Swaps in a minibinder against a Streptomycetaceae permease

The target is a permease from Streptomycetaceae, possibly just one domain of it.

Target sequence: MEDPGPRAVYLLFSEPTRPFGDDPTLDFLVKARGQWVAIETLVRTWDGDGLDTFLSSLAEDFRGWEGSRAWRSLERDLTLSAEHRPGGYVQVTWGIHDRPPSEEWHFETTTVHAAGEEMRNLAAEFRTFLTSTVE

Starting binder: GISIYENKDGSIEIIFDLGGGESARLYLNGNPKELTVEENIQKLFKYIKELIQVVKNAKNPDIETKKEIIRLAFIIVRYYEALIKAIKEKLKQ

A model of the two together, with the target as the first chain:
Amino acid sequence: MEDPGPRAVYLLFSEPTRPFGDDPTLDFLVKARGQWVAIETLVRTWDGDGLDTFLSSLAEDFRGWEGSRAWRSLERDLTLSAEHRPGGYVQVTWGIHDRPPSEEWHFETTTVHAAGEEMRNLAAEFRTFLTSTVE
Amino acid sequence: GISIYENKDGSIEIIFDLGGGESARLYLNGNPKELTVEENIQKLFKYIKELIQVVKNAKNPDIETKKEIIRLAFIIVRYYEALIKAIKEKLKQ
Repeated sequence: MEDPGPRAVYLLFSEPTRPFGDDPTLDFLVKARGQWVAIETLVRTWDGDGLDTFLSSLAEDFRGWEGSRAWRSLERDLTLSAEHRPGGYVQVTWGIHDRPPSEEWHFETTTVHAAGEEMRNLAAEFRTFLTSTVE
Repeated sequence: GISIYENKDGSIEIIFDLGGGESARLYLNGNPKELTVEENIQKLFKYIKELIQVVKNAKNPDIETKKEIIRLAFIIVRYYEALIKAIKEKLKQ
């Protein structure tokens, strides 16, 4: 998924693959890109770990919730934290994390989405992405 | 703009101002290092013990328990690979 608009840093999701064939393991690339930033990591999930359904659940609760809601990939290499803001917005903090054994860095970026429809569109984009595979 | 902060534990935060109330941050460990042979072995024992405990308690595992077992297995593989790398480097010295 790419954050639309003229931003200094954005996330690009690409290349969903199944490294072990007929196995729940689903990998994809996440890149953080900007004028002075180039970070790339492989994210490993169990059939996407329900990232699309997590986003759908946020859209369903367009009226809001208390605190933050969290999602994480199988190996914690990708994380999301979502807070509902007054005025009908959802603030999503995306984290990508260097894996064991190095664990030398992690990167986070925050995006803002209109509650409801924009979150539903994001969920749909991820559903399409997670059900496509590169061969 | 870009702001750079050093925390008291030596870690570094690099903050990218994205405008519109949005931001991005890169966090770097203050003392990044490759683990020694002994440290990798300690990590392996830790995660193998943890895996044994999860498996021992998982007679009819639900999906989240199955995921935890697989996650621990992947972590163990990564430390095993790091151990081999550390041994090879030590043998070059």

All structures and binding effects here are computed, and none come from measurements.

Candidate 1. With isoleucine in place of Leu18, glutamate in place of Tyr27 and phenylalanine in place of Arg71, predicted engagement with the target fades. In the starting design, our first reference, Leu18 rests on the target's Ala8 and Val9, Tyr27 on its His106 and Glu108, and Arg71 on its Leu74 and Arg76. The variant cannot be placed reliably, though a glutamate beside the target's Glu108 could plausibly be repelled.

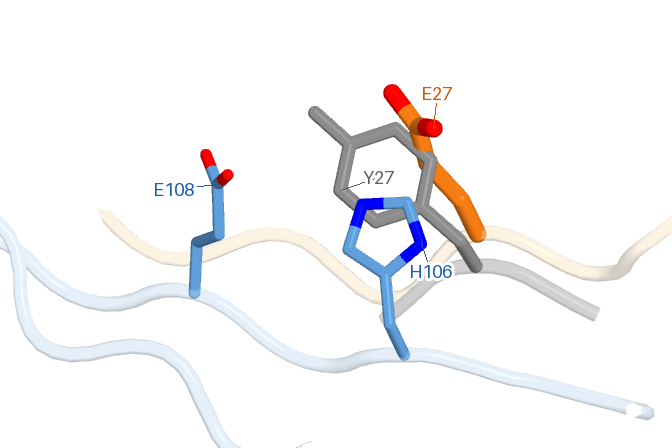
Glutamate in place of Tyr27 near His106 and Glu108, with the old side chain gray, the new one orange and target residues blue. Dashes in these pictures mark polar contacts in a single prediction; some don't hold up in repeat predictions, and the text doesn't count them.

Candidate 2. The predicted effect of glutamate in place of Leu26 and glycine in place of Arg78 is strongly negative. No dependable pose emerges. Leu26 normally lies against the target's Trp105 and Phe107, an awkward spot for a charge. Glycine gives up Arg78's salt bridge to the target's Glu75 and may also loosen the binder's second helix.

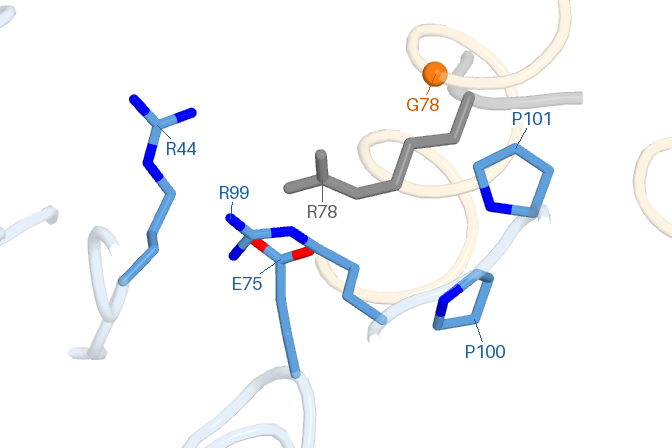
Glycine in place of Arg78, with target Arg44, Glu75, Arg99 and Pro100.

Candidate 3. Between the reference and a variant with glutamate in place of Ser23 and leucine in place of Arg71, the better predicted binder is the reference, by far. Ser23 hydrogen-bonds to the target's Thr109 and Thr110 through its backbone, which glutamate could also do. Leucine should relieve the like-charge pairing with the target's Arg76, so the old contacts don't explain the loss, and the new pose is too uncertain to read.

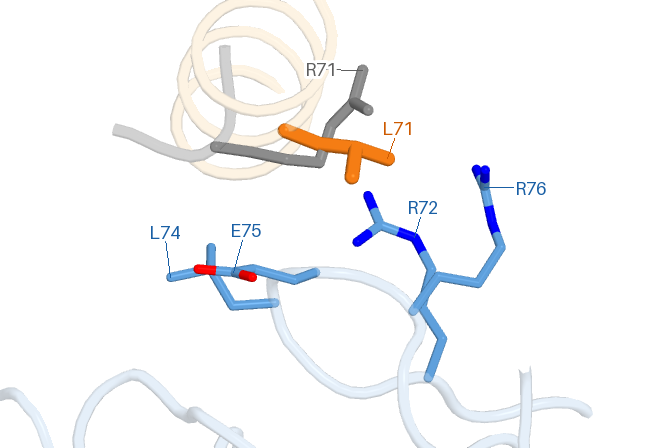
Leucine in place of Arg71, with target Leu74, Glu75 and Arg76.

Candidate 4. With tyrosine in place of Leu18 and isoleucine in place of Arg71, the modelled complex weakens sharply. It has no trustworthy pose. Tyrosine may be too bulky beside the target's small Ala8 and Val9, while isoleucine may lack arginine's reach toward the target's Leu74 and Arg76.

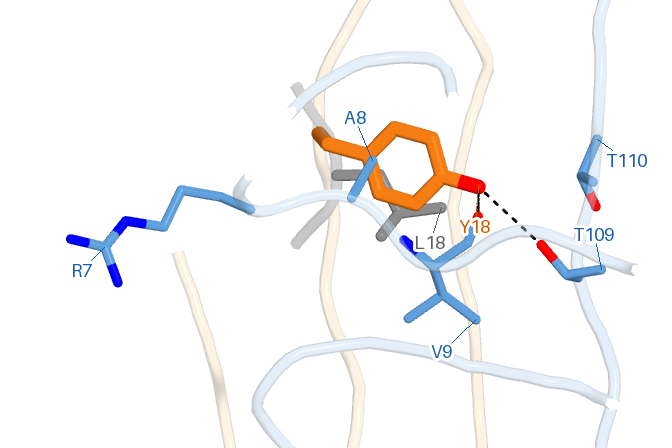
Tyrosine in place of Leu18, with target Arg7, Ala8 and Val9.

Candidate 5. For isoleucine in place of Leu26, asparagine in place of Tyr27 and tryptophan in place of Phe74, the predicted verdict is detrimental. Ile26 keeps the target's Phe107 but trades Trp105 for Val37 and Ile39. Asn27 keeps its backbone bond to the target's His106 but misses Glu108. Trp74 still meets the target's Phe20, Arg44 and Glu75, yet loses Leu74, so the larger ring may fit less well.

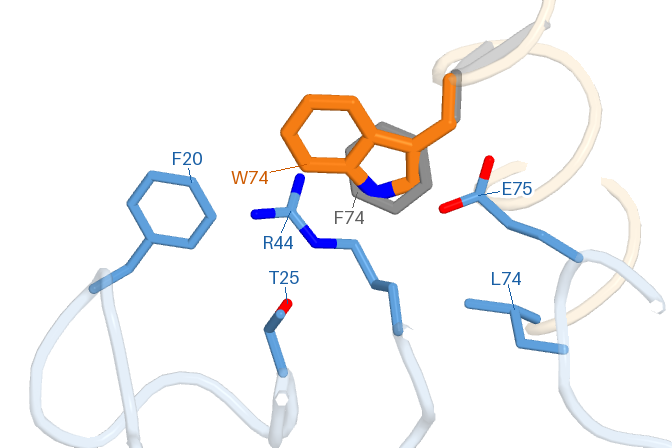
Tryptophan in place of Phe74, with target Phe20, Arg44, Leu74 and Glu75.

Candidate 6. Given arginine in place of Ile70 and tyrosine in place of Arg78, engagement likely fades a great deal. Ile70 offers a nonpolar surface to the target's Trp46, and arginine puts a long, charged chain there. Tyrosine cannot keep the salt bridge to the target's Glu75. Either could matter, and there is no reliable pose to consult.

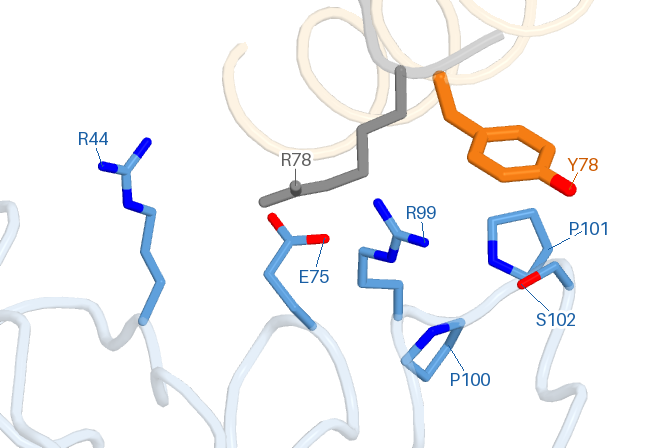
Tyrosine in place of Arg78, with target Arg44, Glu75, Arg99 and Pro100.

Candidate 7. The computed effect of valine in place of Leu26 and lysine in place of Arg71 is strongly negative. Both swaps look mild, yet the binder finds no convincing placement. Valine may be too short for the target's Trp105 and Phe107, and lysine keeps the charge but lacks arginine's flat end for lying against the target's Arg76.

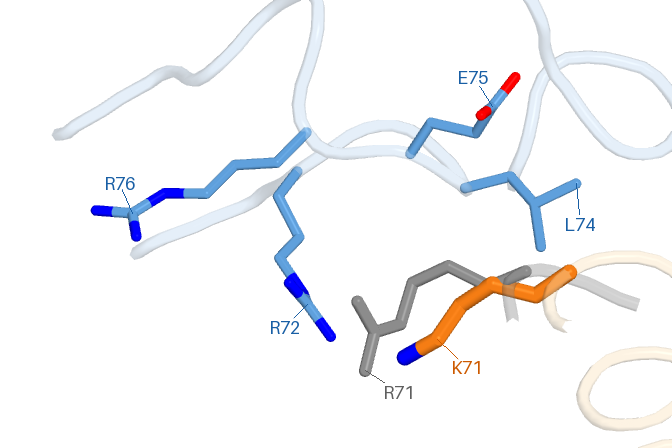
Lysine in place of Arg71, with target Leu74, Glu75 and Arg76.

Candidate 8. Set phenylalanine in place of Leu28, glutamate in place of Lys67 and leucine in place of Phe74, and the reference is predicted to be much the better binder. The variant's pose is unresolved. Leu28 only grazes the target, but Lys67 forms a salt bridge with the target's Asp49, which glutamate would turn into repulsion. Leucine also offers less surface than Phe74 to the target's Phe20 and Arg44.

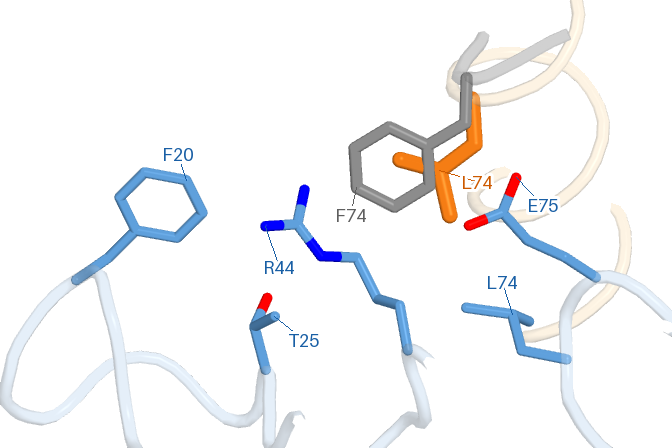
Leucine in place of Phe74, with target Phe20, Arg44, Leu74 and Glu75.

Candidate 9. With glutamate in place of both Phe16 and Ser23, the modelled complex strengthens. Phe16 touched the target's Val37, whereas Glu16 lies against its Trp36 and hydrogen-bonds to it, a pairing that suits tryptophan's ring NH. The binder's Ile14, Ala24 and Leu26 now reach Trp36 too, which may explain the gain. Glu23 keeps the backbone bonds to the target's Thr109 and Thr110 and adds another to Thr110. Both swaps carry forward in the new reference.

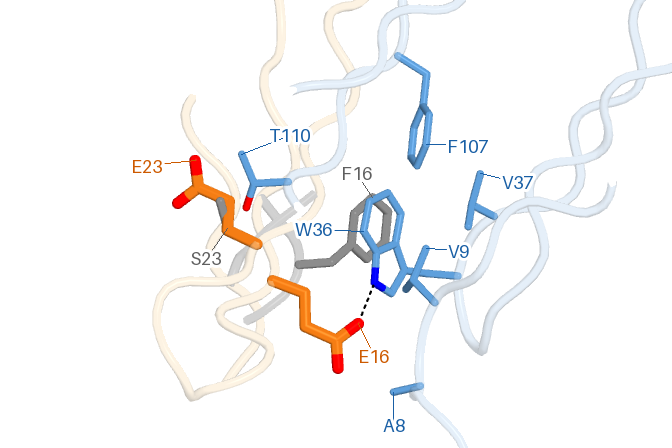
Glutamate in place of Ser23 and Phe16, with target Trp36, Val37 and Thr110.

Candidate 10. For arginine in place of Ile2 and lysine in place of Leu18, the computed verdict is detrimental. The binder shifts, and Arg2 leaves the target's Trp36 for Val112, His113 and a salt bridge with Glu118. Lys18 loses the target's Val9, and the binder's Ile14 and Glu16 also come off Trp36. The new salt bridge apparently cannot pay for the lost packing.

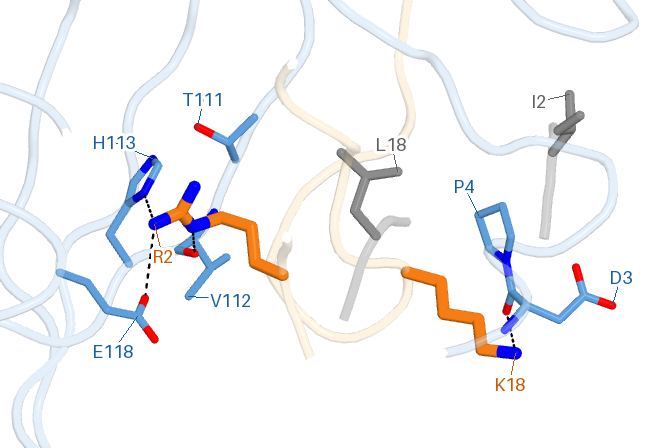
Arginine in place of Ile2 and lysine in place of Leu18, with the old binder overlaid on the new pose near target Asp3, Val112, His113 and Glu118.

Candidate 11. With phenylalanine in place of Glu16, isoleucine in place of Lys66 and arginine in place of Phe74, expected engagement fades steeply. Phe16 touches the target's Trp36 without the hydrogen bond, and the binder's Ile14, Ala24 and Leu26 lose that ring. Arg74 gains a salt bridge to the target's Glu75, but sits near its positive Arg44 and loses Phe20 and Leu74. Position 66 has little contact either way, so I suspect the other two swaps.

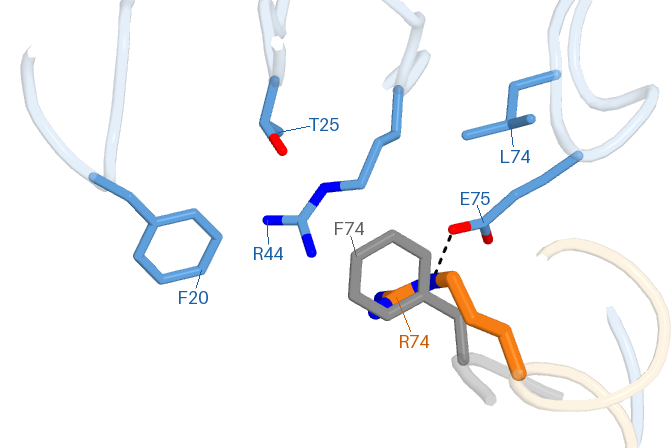
Arginine in place of Phe74, with target Phe20, Arg44, Leu74 and Glu75.

Candidate 12. The predicted effect of leucine in place of Glu16 and phenylalanine in place of Glu22 is negative. Leu16 touches the target's Trp36 and Val37 but cannot make the hydrogen bond. Phe22 loses the salt bridge to the target's Arg7 and the bond to its Val112 backbone. Next door, the binder's Glu23 loses backbone bonds to the target's Thr109 and Thr110, suggesting that the strand pairing frays.

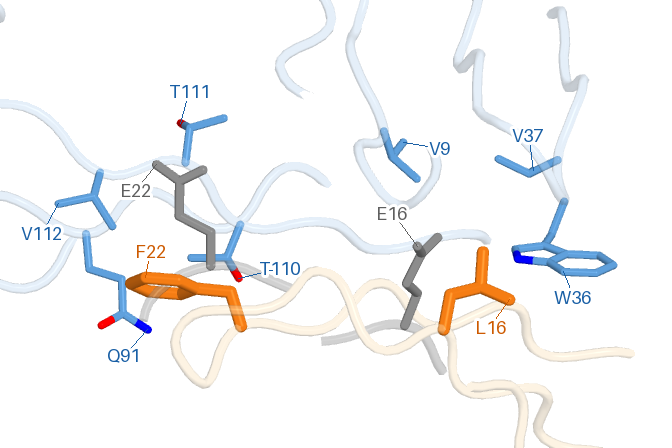
Phenylalanine in place of Glu22 and leucine in place of Glu16, with target Trp36, Val37, Thr110 and Val112.

Candidate 13. Between the reference and a variant with tyrosine in place of Asn7, phenylalanine in place of Tyr27 and alanine in place of Pro32, the better predicted binder is the variant. The contacts don't show why. Position 7 has no lasting target contact before or after, and Ala32 meets the target's Glu104 as proline did. Phe27 keeps its backbone bond and packing with the target's His106 but drops Glu108. All three swaps pass into the new reference.

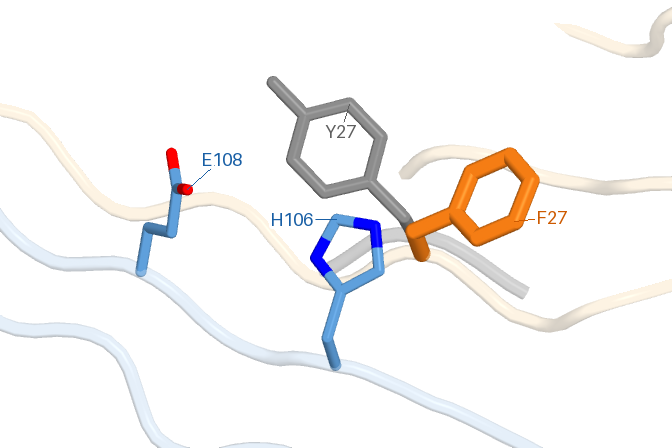
Phenylalanine in place of Tyr27, with target His106 and Glu108.

Candidate 14. With alanine in place of Ile14, glutamine in place of Glu22 and glycine in place of Ala82, the modelled complex holds about as well as before. Ala14 still reaches the target's Trp36, and Gln22 still lies along its Thr110, Thr111 and Val112, though without the hydrogen bond to Val112. Gly82 only brushes the target's Pro101. These positions seem to have some slack, and the reference stays.

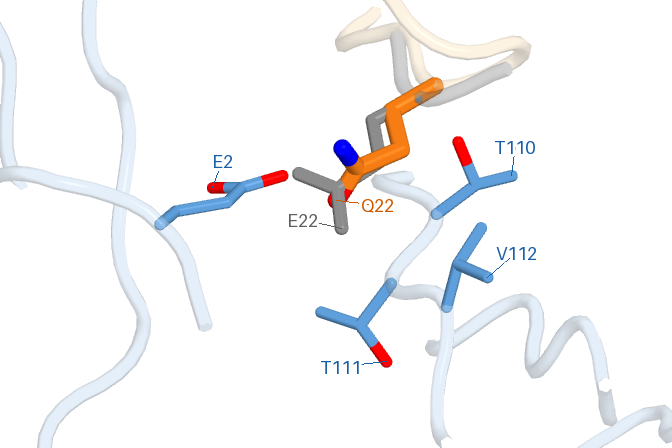
Glutamine in place of Glu22, with target Thr110, Thr111 and Val112.

Candidate 15. For lysine in place of Gly20, phenylalanine in place of Leu26 and leucine in place of Arg71, the predicted verdict is strongly detrimental. Lys20, like glycine, hardly meets the target. Phe26 adds the target's Trp105 to its contacts, and Leu71 trades the target's Arg76 for Glu75. Meanwhile the binder's Gly21 loses its bond to the target's Gln91, and Phe74 comes off the target's Phe20. A gain in local packing may be disturbing the wider fit.

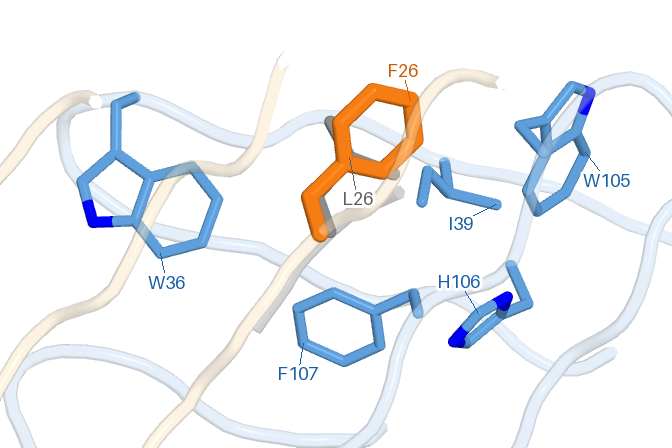
Phenylalanine in place of Leu26, with target Trp36, Ile39, Trp105 and Phe107.

Candidate 16. Given glycine in place of Leu18, serine in place of Phe27 and aspartate in place of Asn29, engagement likely fades severely. Gly18 loses the target's Val9, while Ser27 stays on its His106. Asp29 exchanges a bond to the target's Glu103 backbone for bonds to His106. The binder shifts, and its Ile2, Ile14 and Glu16 lose contacts with the target's Trp36. As in candidate 10, losing Leu18 accompanies a shift, so it may be an anchor.

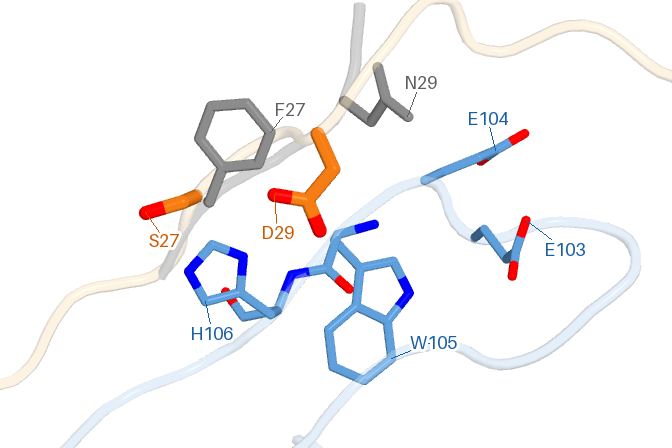
Aspartate in place of Asn29 and serine in place of Phe27, with target Glu103, Glu104, Trp105 and His106.

Candidate 17. The computed effect of isoleucine in place of Ala32 and tyrosine in place of Arg78 is negative. Ile32 still meets the target's Glu104. Tyr78 moves to the target's Pro101 and Ser102, escaping the positive Arg44 and Arg99 but giving up the Glu75 salt bridge. The binder's Phe74 also loses the target's Phe20 and Arg44, so Arg78 may help seat this helix.

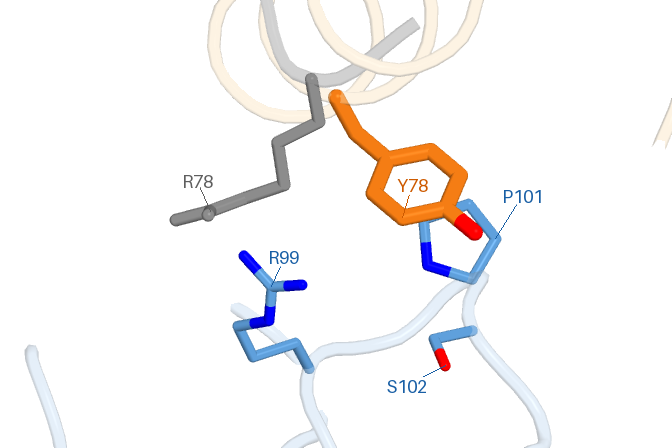
Tyrosine in place of Arg78, with the old binder overlaid on the new pose near target Arg99, Pro101 and Ser102.

Candidate 18. Of the reference and a variant with leucine in place of Ile14 and glutamine in place of Glu68, neither is clearly the better predicted binder. Leu14 covers the target's Trp36 as isoleucine does. Glu68 only skims the target's Arg76 in this reference, so glutamine probably has little to lose. The reference is kept.

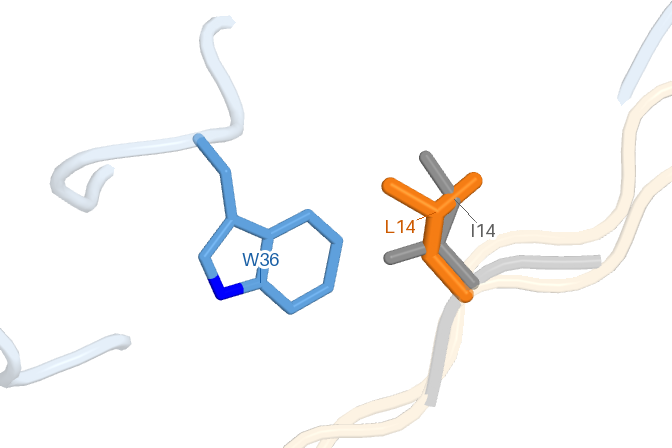
Leucine in place of Ile14, with target Trp36.

The best design overall is candidate 13, which has a confidently modelled interface and is predicted to bind far better than the start. It carries Tyr7, Glu16, Glu23, Phe27 and Ala32.

Final binder: GISIYEYKDGSIEIIEDLGGGEEARLFLNGNAKELTVEENIQKLFKYIKELIQVVKNAKNPDIETKKEIIRLAFIIVRYYEALIKAIKEKLKQ

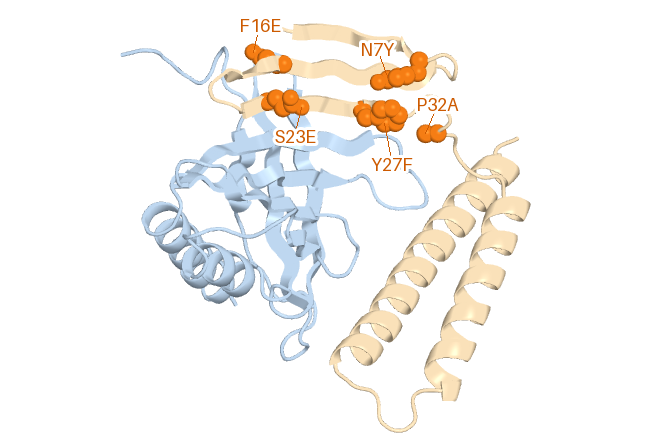
The final complex, with the target pale blue, the binder pale orange and side chains that differ from the start as orange spheres.

So what does this target want? Every candidate combines swaps, so preferences at single positions are inferences. The predictions favor a binder strand, from Glu23 to Asn29, paired through its backbone with the target's Glu104 to Thr110. Alongside it they favor Leu26 against the target's Ile39 and Phe107, Leu18 against its Val9, an aromatic ring at 27 on its His106, and glutamate or glutamine at 22. The target's Trp36 appears best served by nonpolar side chains at binder positions 2, 14, 24 and 26, with a hydrogen bond from Glu16.

On the binder's second helix, the predictions favor Ile63 and Ile70 on the target's Trp46, Phe74 against its Phe20 and Arg44, and Lys67 and Arg78 paired with its Asp49 and Glu75. They also favor keeping Arg71, despite the like charge nearby, since every candidate replacing it fares worse. Binder positions 14, 68 and 82 look more forgiving. The predictions argue against charges at the nonpolar positions, resizing Leu18, Leu26 or Phe74, and trading the packing around the target's Trp36 for a new salt bridge.